Mutating a minibinder against Bradyrhizobium RidA

The target is the enamine deaminase RidA from Bradyrhizobium: MSKSTNGATQRTAVYVSGMSFRGMPVPFGSRKGPLFASSGIPGSDPETELFPEDGALQVKFLFANIKRGIEAAGGSLEDIIKCTFHLRDEEIRQHLNASWEESFPDPASRPARHTLMLHNFPREIAVMAEFLAVLPAN

The starting design is a 91-residue minibinder: MRERLRRMLAKMSPSDRRLILRLLESGKVRAYDAFFYYFFYDGMELTEEDQDIMSEFYRAYKKHRKEHPDDRFGSPADQVIDLIEVLRELQ

Computed backbone of the complex, before any changes:
């Protein structure tokens, strides 16, 4: 059966284990047609949902969470067109840059990026992100 | 500790307090999740006192996870009870 009569205009939520905060009314992200926008994405360990004390490891987990999140939405890293990052401390930037280049190695197709400092993070959180994507047709 | 918790939770809107209370009573959220909603999704500015409370709840959750590995989404019962009682009083 094809999509409902409202399918062309319907916004749908995407929920991802460990990033939808079990029971909270905030999905991982929302899709309408080809457009997808994520909520805030943490650098928590995908297996434990805890935040490692090591900021470099939090950044690695952040990128793993971005990847599994866009895949749950039906896309891949190639579909991301913009990322926004919020950093607790300046020293996190170098780890962010390393993971960024690893995930998006081709400068000709790299997404847009905006990086901001956020001064009132919960102490356990070193970094978070959000992204916009254009998903392939279903 | 209870008075600090009351000050933090009083900043929530009445509808947010009702939602959090319902979720806690259902057993579907961790005690720490009650505060995480504010930061990640509501953008609330955290004072130093707020951050101290959040860290206390997070440390207790981490300890709970290590001591009760089969209950990875549970919280120390006393923290859940404290949250519920304060939320009910603020109704």
């Amino acid at each position: 059966m094809s999509k409902s009569t409202n399918g062309a205009t319907q916004r749908t939520a995407v929920y991802v284990s460990g990033m939808s905060f079990r029971g909270m009314p905030v999905p991982f992200g929302s899709r309408k047609g080809p457009l997808f926008a994520s909520s805030g994405i943490p650098g928590s360990d995908p297996e434990t949902e805890l935040f490692p004390e090591d900021g470099a490891l939090q950044v690695k987990f952040l990128f793993a969470n971005i990847k599994r999140g866009i895949e749950a939405a039906g896309g891949s890293l190639e579909d991301i067109i913009k990322c926004t990052f919020h950093l607790r401390d300046e020293e996190i930037r170098q780890h962010l840059n390393a993971s960024w280049e690893e995930s998006f190695p081709d400068p000709a197709s790299r997404p847009a990026r905006h990086t901001l400092m956020l001064h009132n993070f919960p102490r356990e959180i070193a970094v978070m992100a959000e992204f916009l994507a254009v998903l392939p047709a279903n | 500790m209870r008075e600090r918790l009351r000050r933090m939770l009083a900043k929530m809107s009445p509808s947010d307090r009702r939602l959090i209370l319902r979720l806690l009573e259902s057993g579907k959220v961790r005690a720490y999740d009650a505060f995480f909603y504010y930061f990640f999704y509501d953008g609330m500015e955290l004072t130093e006192e707020d951050q101290d409370i959040m860290s206390e709840f997070y440390r207790a959750y981490k300890k709970h996870r290590k001591e009760h590995p089969d209950d990875r989404f549970g919280s120390p019962a006393d923290q859940v009870i404290d949250l519920i009682e304060v939320l009910r009083e603020l109704q």

The site is mostly loops. The binder's helix 2 lies against target G23, M24 and P25, while helix 3 brings aromatic rings to target F21, F121, I125 and M128. Helix 4 runs from target P122, R123 and E124 across to target L50 and F51.

None of these binders has been made or tested, so structures and outcomes alike are computed. Each mutant is built on the best design so far, the parent, and its mutations are dropped unless it becomes the new parent. Residues introduced with "target" belong to RidA, and all others to the binder.

1. R65K/F73D. R65 hydrogen-bonds to the backbone of target T48, and F73, in a loop, rests against target R22 and E49. Given these mutations, the model would expect essentially unaltered binding, and the parent stays. K65 keeps the hydrogen bond and reaches target L50, while D73 has no lasting contact. The ring at 73 may be dispensable, or the lysine may offset its loss.

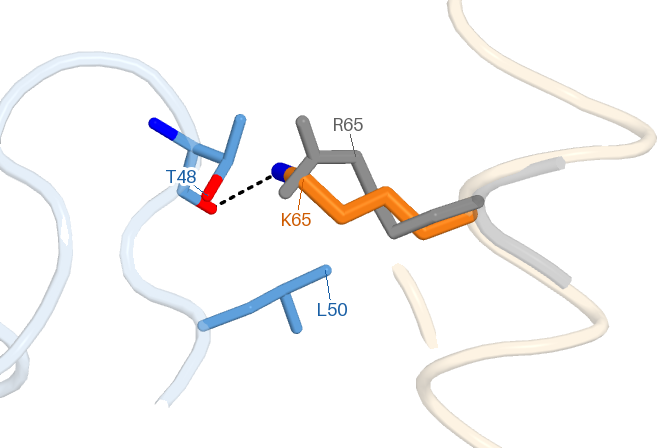
R65K beside target T48 and L50, with the old side chain gray, the new one orange and target residues blue. The close-ups each come from a single predicted structure, whose polar contacts are dashed; the discussion ignores those that don't recur across predictions.

2. L46M/S55Y. Loop residue L46 only grazes target N120, F121 and P122, and S55 on helix 4 hydrogen-bonds to target E124. This mutant's predicted grip is tighter than before, and it becomes the parent. M46 settles on target P122, Y55 lies across target R123 and E124, and Y32 gains a hydrogen bond to that glutamate. Fuller coverage of this loop probably helps, though either mutation could be responsible.

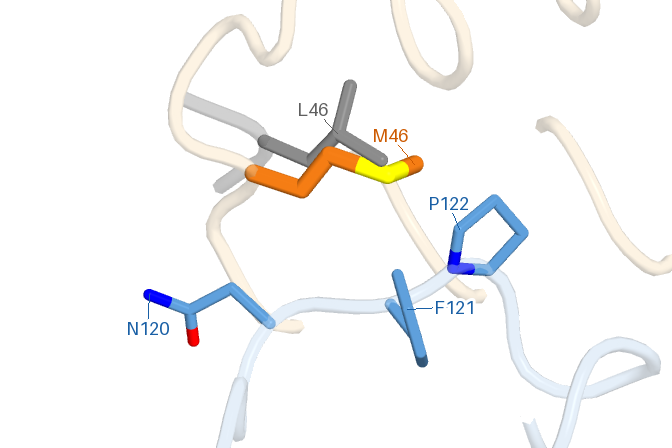
L46M with target N120, F121 and P122.

3. V29I/Q51K. V29, in a loop, brushes target R22 and M24; Q51 on helix 4 hydrogen-bonds to the backbone of target F121 and leans on target R123. Predicted affinity: improved, so both mutations carry forward. I29 remains peripheral, K51 bonds to the backbone of target H119, and E48 gains a salt bridge to target R123. The contacts point toward the lysine, but it is not tested alone.

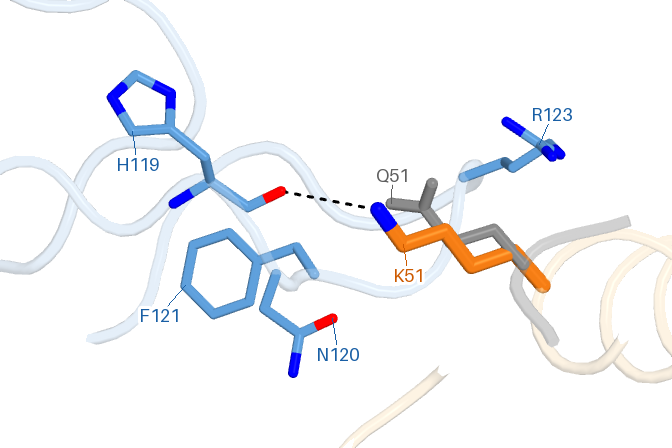
Q51K among target H119, N120, F121 and R123.

4. K51M/Y58E. K51 holds the backbone of target H119, while Y58, further along helix 4, sits against target L50, F51 and E124 and bonds to the backbone of target F51. If I had to sum up the prediction, it'd be far worse. The binder can no longer be placed reliably. Methionine cannot donate lysine's hydrogen bond, and glutamate would put a negative charge near target E124, so both could hurt.

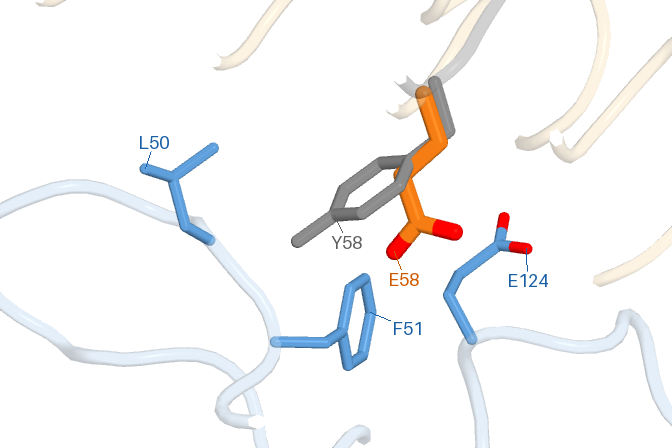
Y58E laid onto the parent's pose, with target L50, F51 and E124.

5. E48R/M54Q. On helix 4, E48 pairs with target R123 and M54 covers target P122. The mutant should, by prediction, bind less tightly than the parent. R48 now puts a positive charge beside target R123, while Q54 stays on the proline and adds a hydrogen bond to target E124. I suspect the repulsion outweighs that new bond.

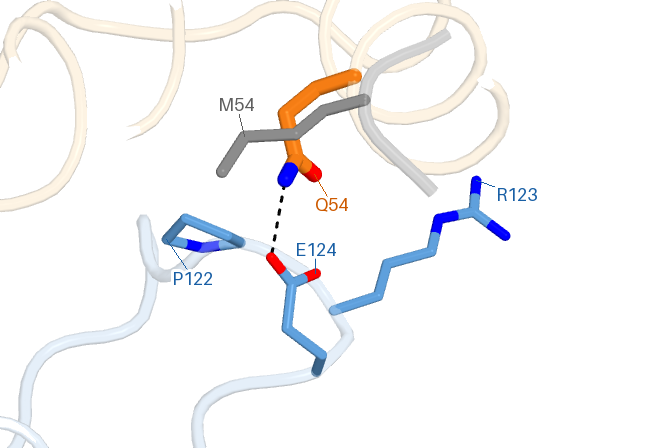
M54Q near target P122, R123 and E124.

6. Y32L/Y41L. On helix 3, Y32 hydrogen-bonds to target E124, and Y41 bonds to the backbone of target M19 and touches target V26. Introduce these leucines and what you get is a steep decline in predicted binding, with no trustworthy pose. Leucine has neither tyrosine's reach nor its hydroxyl, which probably matters at one position or both.

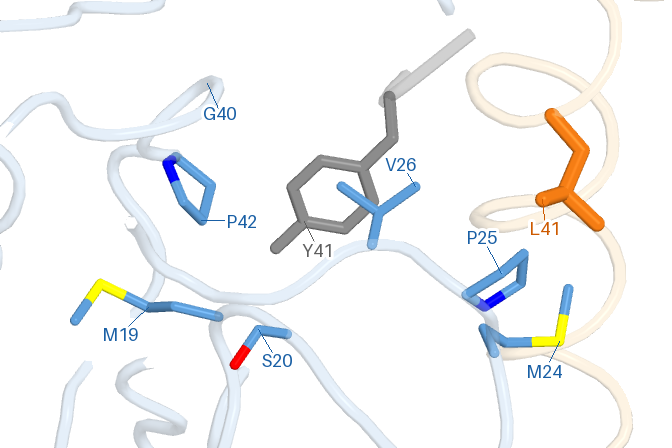
Y41L laid onto the parent's pose, with target residues including M19, V26 and G40.

7. K51Y/Y55D. K51 meets target H119, N120 and R123, and Y55 covers target R123 and E124. Given this pair, the model would expect diminished binding. Y51 preserves the backbone bond to target H119. D55 forms a salt bridge with target R123 but also sits near target E124, and M46 loses target P122. Adjacent opposite charges on the target may make this an awkward place for an acid.

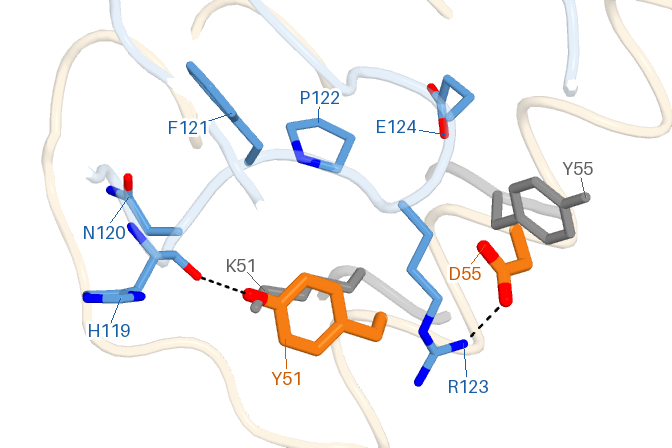
K51Y and Y55D along the target stretch from H119 to E124.

8. I29T/K51F. I29 only skims target R22, while K51 donates its hydrogen bond to target H119. The modelled grip is much looser than before. T29 touches target M24, and the new phenylalanine lies on target N120, F121 and P122 without that bond. M46 also slips off target P122, and F40 off target P42, so the ring may be disturbing how its neighbours sit.

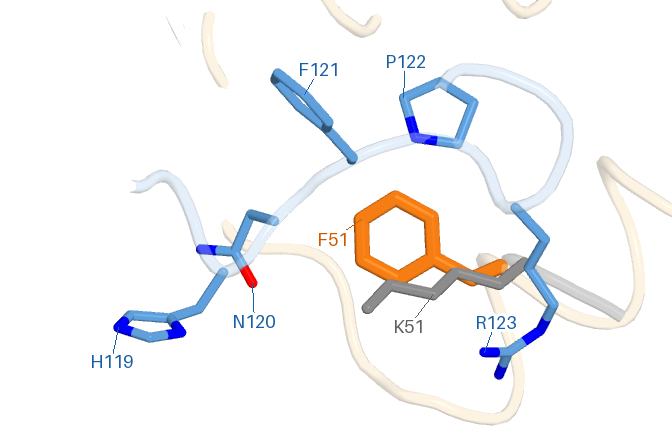
K51F with target H119 through R123.

9. K51M/Y61K. K51 bonds to target H119, and Y61 on helix 4 rests on target L50. Computed affinity: greatly worsened. M51 stays against target N120 and R123 but loses the hydrogen bond. K61 leaves the leucine and comes near target R22, and R30 loses its salt bridge to target E49. Repulsion at 61 plausibly compounds the loss at 51.

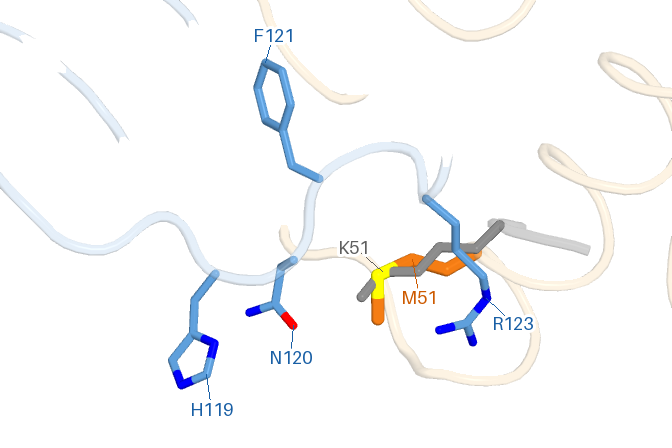
K51M beside target H119, N120, F121 and R123.

10. K51Y/R65K. The old residues, both on helix 4, hydrogen-bond to the backbone at target H119 and T48 respectively. In brief, the prediction is much worse, and no dependable complex emerges. Each replacement keeps its hydrogen bond in an earlier mutant (7 and 1), so the contacts do not explain a drop this large.

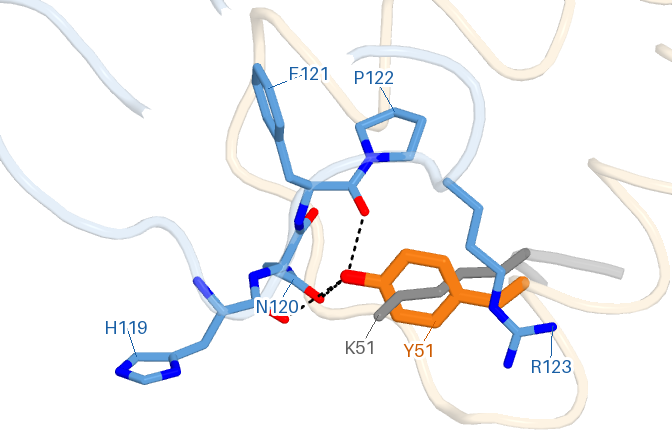
K51Y with target H119 through R123.

11. F36L/D52Q. F36 on helix 3 nestles among target P42, F51 and I125, and D52 on helix 4 forms a salt bridge with target R123. This mutant is expected to bind far less tightly than the parent. Its position on the target is uncertain, so I can only infer the cause: an underfilled hydrophobic patch, a lost charge pair, or both.

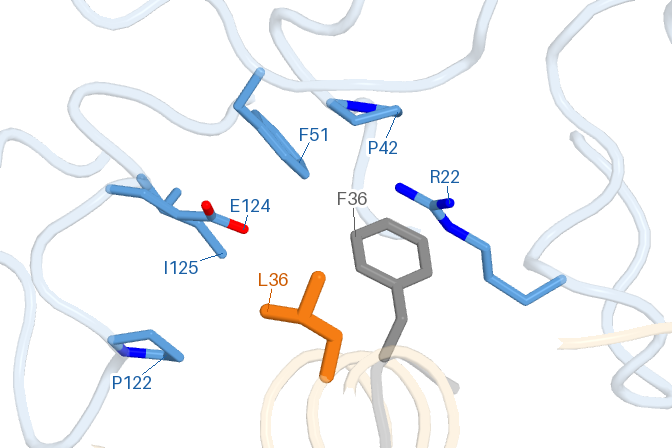
F36L amid target residues including P42, F51 and I125.

12. M44I/Y61F. Loop residue M44 makes glancing contact with target N120, and Y61 lies on target L50. Introduce these and you get an improvement in predicted binding, and a new parent. The backbone of I44 hydrogen-bonds to target N120, while F61 keeps the leucine contact, apparently with no need for a hydroxyl. The loop may be better seated, but the mutations' effects cannot be separated.

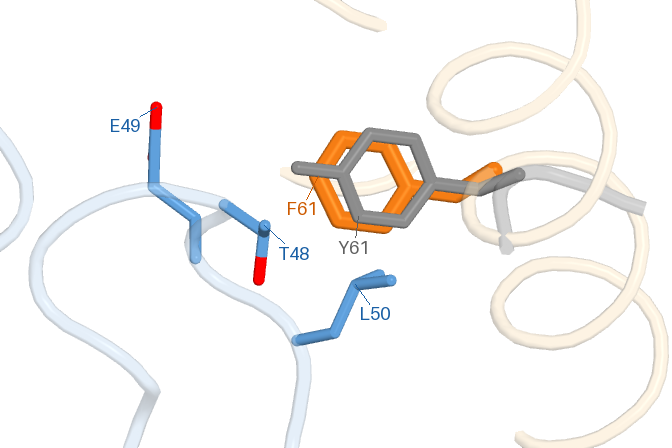
Y61F next to target T48, E49 and L50.

13. F40Q/D52W. F40 on helix 3 is surrounded by target F121, P122, I125 and M128, and D52 pairs with target R123. Given these changes, the model would expect sharply diminished binding, and it finds no convincing pose. A polar amide likely suits that hydrophobic cluster poorly. As in mutant 11, the acid at 52 goes together with a phenylalanine, so its own contribution is unresolved.

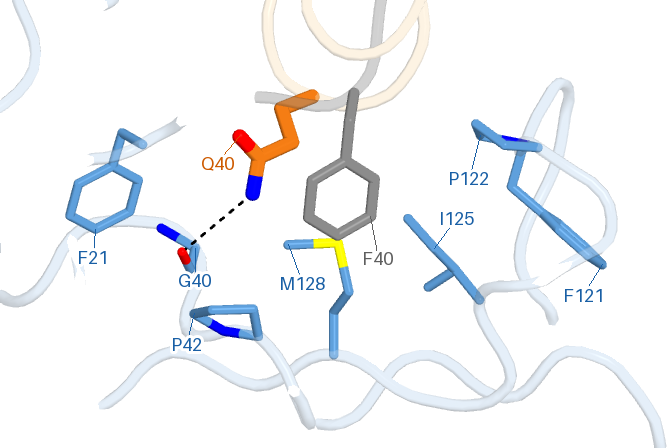
F40Q among target residues including F121, P122, I125 and M128.

14. Y37W/M46Q. Y37 on helix 3 touches target F21 and M24, bonding to the former's backbone, and M46 lies along target N120, F121 and P122. The predicted grip is looser than before. W37 loses the bond and reaches target P25, which L19 gives up. Q46 hydrogen-bonds to target N120 but lacks methionine's packing. Either exchange could account for the decline.

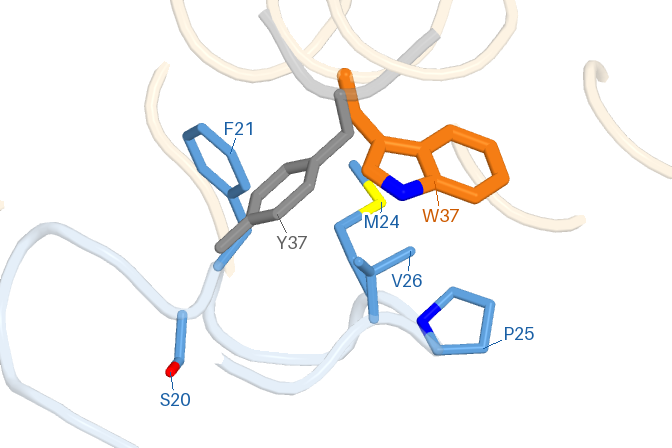
Y37W with target S20, F21, M24, P25 and V26.

15. L19I/Y55Q. L19 on helix 2 touches target P25, and Y55 spans target R123 and E124. The mutant should, on the model's estimate, bind less tightly than the parent. I19 makes no persistent contact, and Q55 hydrogen-bonds to target R123 but leaves target E124. Lost packing seems to count for more than the additions elsewhere, such as Y37 reaching target P25.

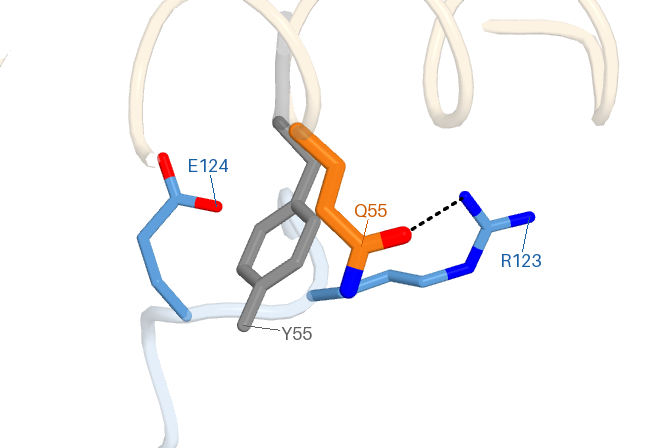
Y55Q beside target R123 and E124.

16. I44M/Y55S. Both positions return to their starting residues; I44 bonds through its backbone to target N120, and Y55 covers target R123 and E124. Make these reversions and you get a decline in predicted binding. M44 keeps the backbone bond, which therefore does not require isoleucine. S55 scarcely reaches its partners, and Y32 no longer lies against target E124, so the missing ring is the likelier cause.

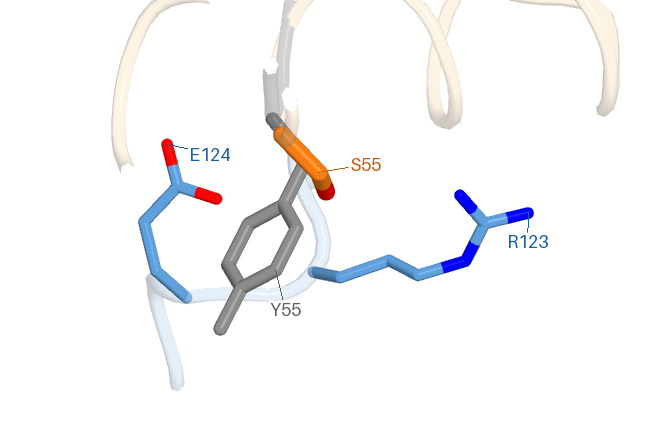
Y55S with target R123 and E124.

17. Y41S/K62F. In this parent Y41 touches target G40 and bonds to its backbone, while K62 on helix 4 lies along target L50. Predicted affinity: much worsened. S41 loses steady contact, and F62 merely brushes target L50 and E53. L19, I29 and R30 also lose their hold on target P25, M24 and E49 respectively, suggesting that the disturbance spreads beyond the mutated positions.

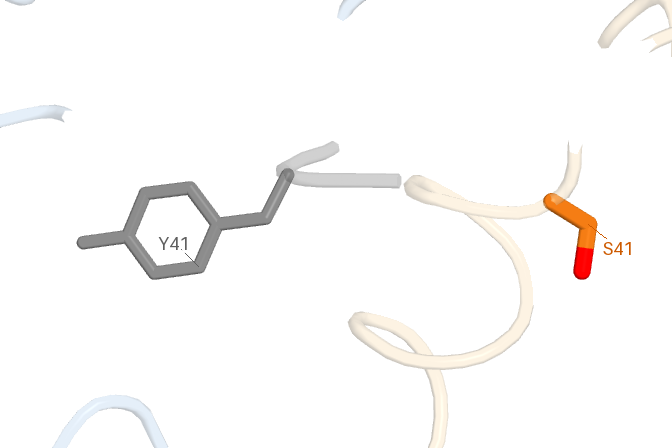
Y41S with the parent laid onto the mutant's pose and no target residue close enough to draw.

18. L19V/K51V. L19 rests on target P25, and K51 bonds to target H119 and leans on target R123. In a word, the prediction is worse. V19 still reaches the proline and V51 touches target N120 and R123, but the bond to target H119 is gone. So are the backbone bonds from I44 to target N120 and from E48 to target R123, hinting that lysine helps seat this segment.

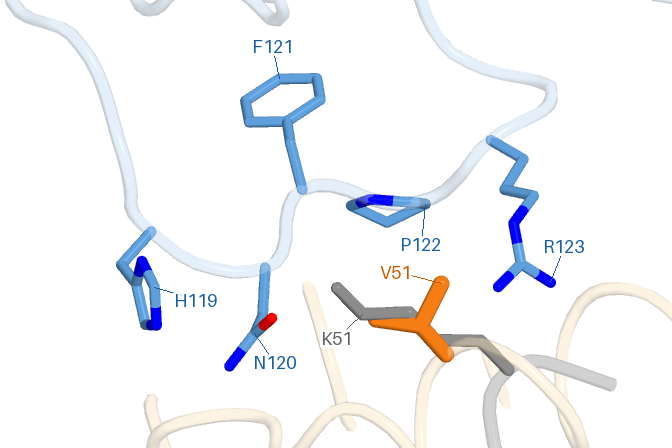
K51V with target H119 through R123.

19. Y37T/M46H. Y37 engages target F21 and M24, and M46 lines target N120, F121 and P122. The mutant is predicted to bind far less tightly than the parent, with no reliable placement on the target. Threonine is probably too short to stand in for tyrosine, and histidine is more polar and less pliable than methionine. As in mutant 14, the positions change together, so neither can be singled out.

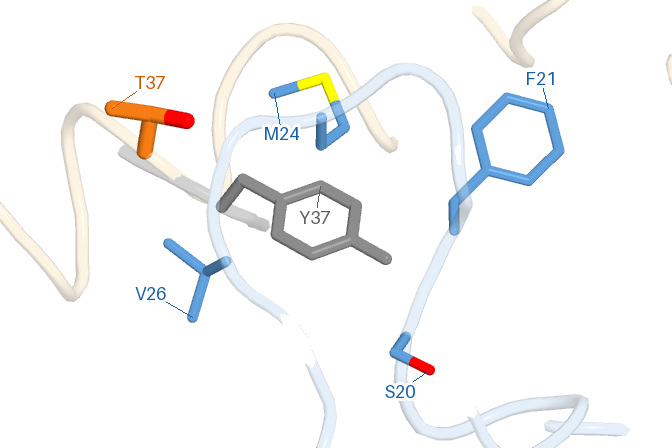
Y37T laid onto the parent's pose, with target S20, F21, M24 and V26.

The best design overall is mutant 12, which carries V29I/M44I/L46M/Q51K/S55Y/Y61F. It is predicted to bind far better than the start, with a confidently modelled interface.

Its sequence is: MRERLRRMLAKMSPSDRRLILRLLESGKIRAYDAFFYYFFYDGIEMTEEDKDIMYEFYRAFKKHRKEHPDDRFGSPADQVIDLIEVLRELQ

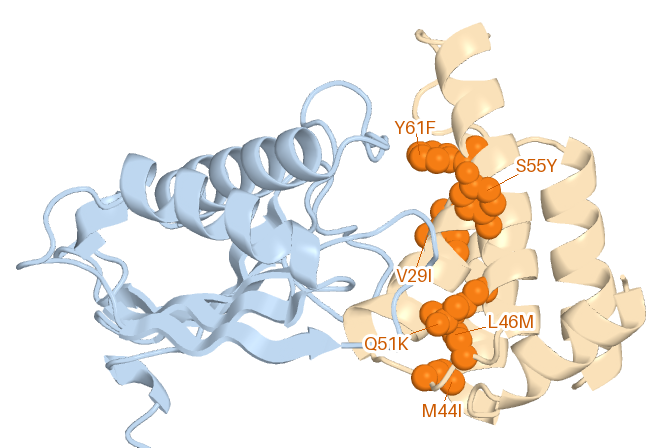
The final complex, with the target pale blue, the binder pale orange and side chains that differ from the start as orange spheres.

What the predictions favor against this target is an aromatic core with close coverage of the target loop from H119 to I125, bearing in mind that every mutation here comes paired with another. On helix 3, that means phenylalanines at 36 and 40 for the hydrophobic surface around target I125. It also means tyrosines at 32, 37 and 41, which combine packing with hydrogen bonds to target E124 and the backbones of target F21 and G40.

Along the target loop, the model prefers a flexible hydrophobic methionine at 46, lysine at 51 for the backbone of target H119, acids at 48 and 52 for target R123, and tyrosine at 55 across target R123 and E124. On the flanks, it retains rings at 58 and 61 against target L50, and leucine at 19 against target P25.

The predictions disfavor trading these rings for smaller or charged side chains, and placing like charges near target R22, R123 or E124. Every mutant that replaces K51 is also predicted to bind more weakly, even when the hydrogen bond survives. A new polar contact at 54 or 55 does not rescue the mutants that make one, so the favored designs add hydrogen bonds while keeping the packing around them.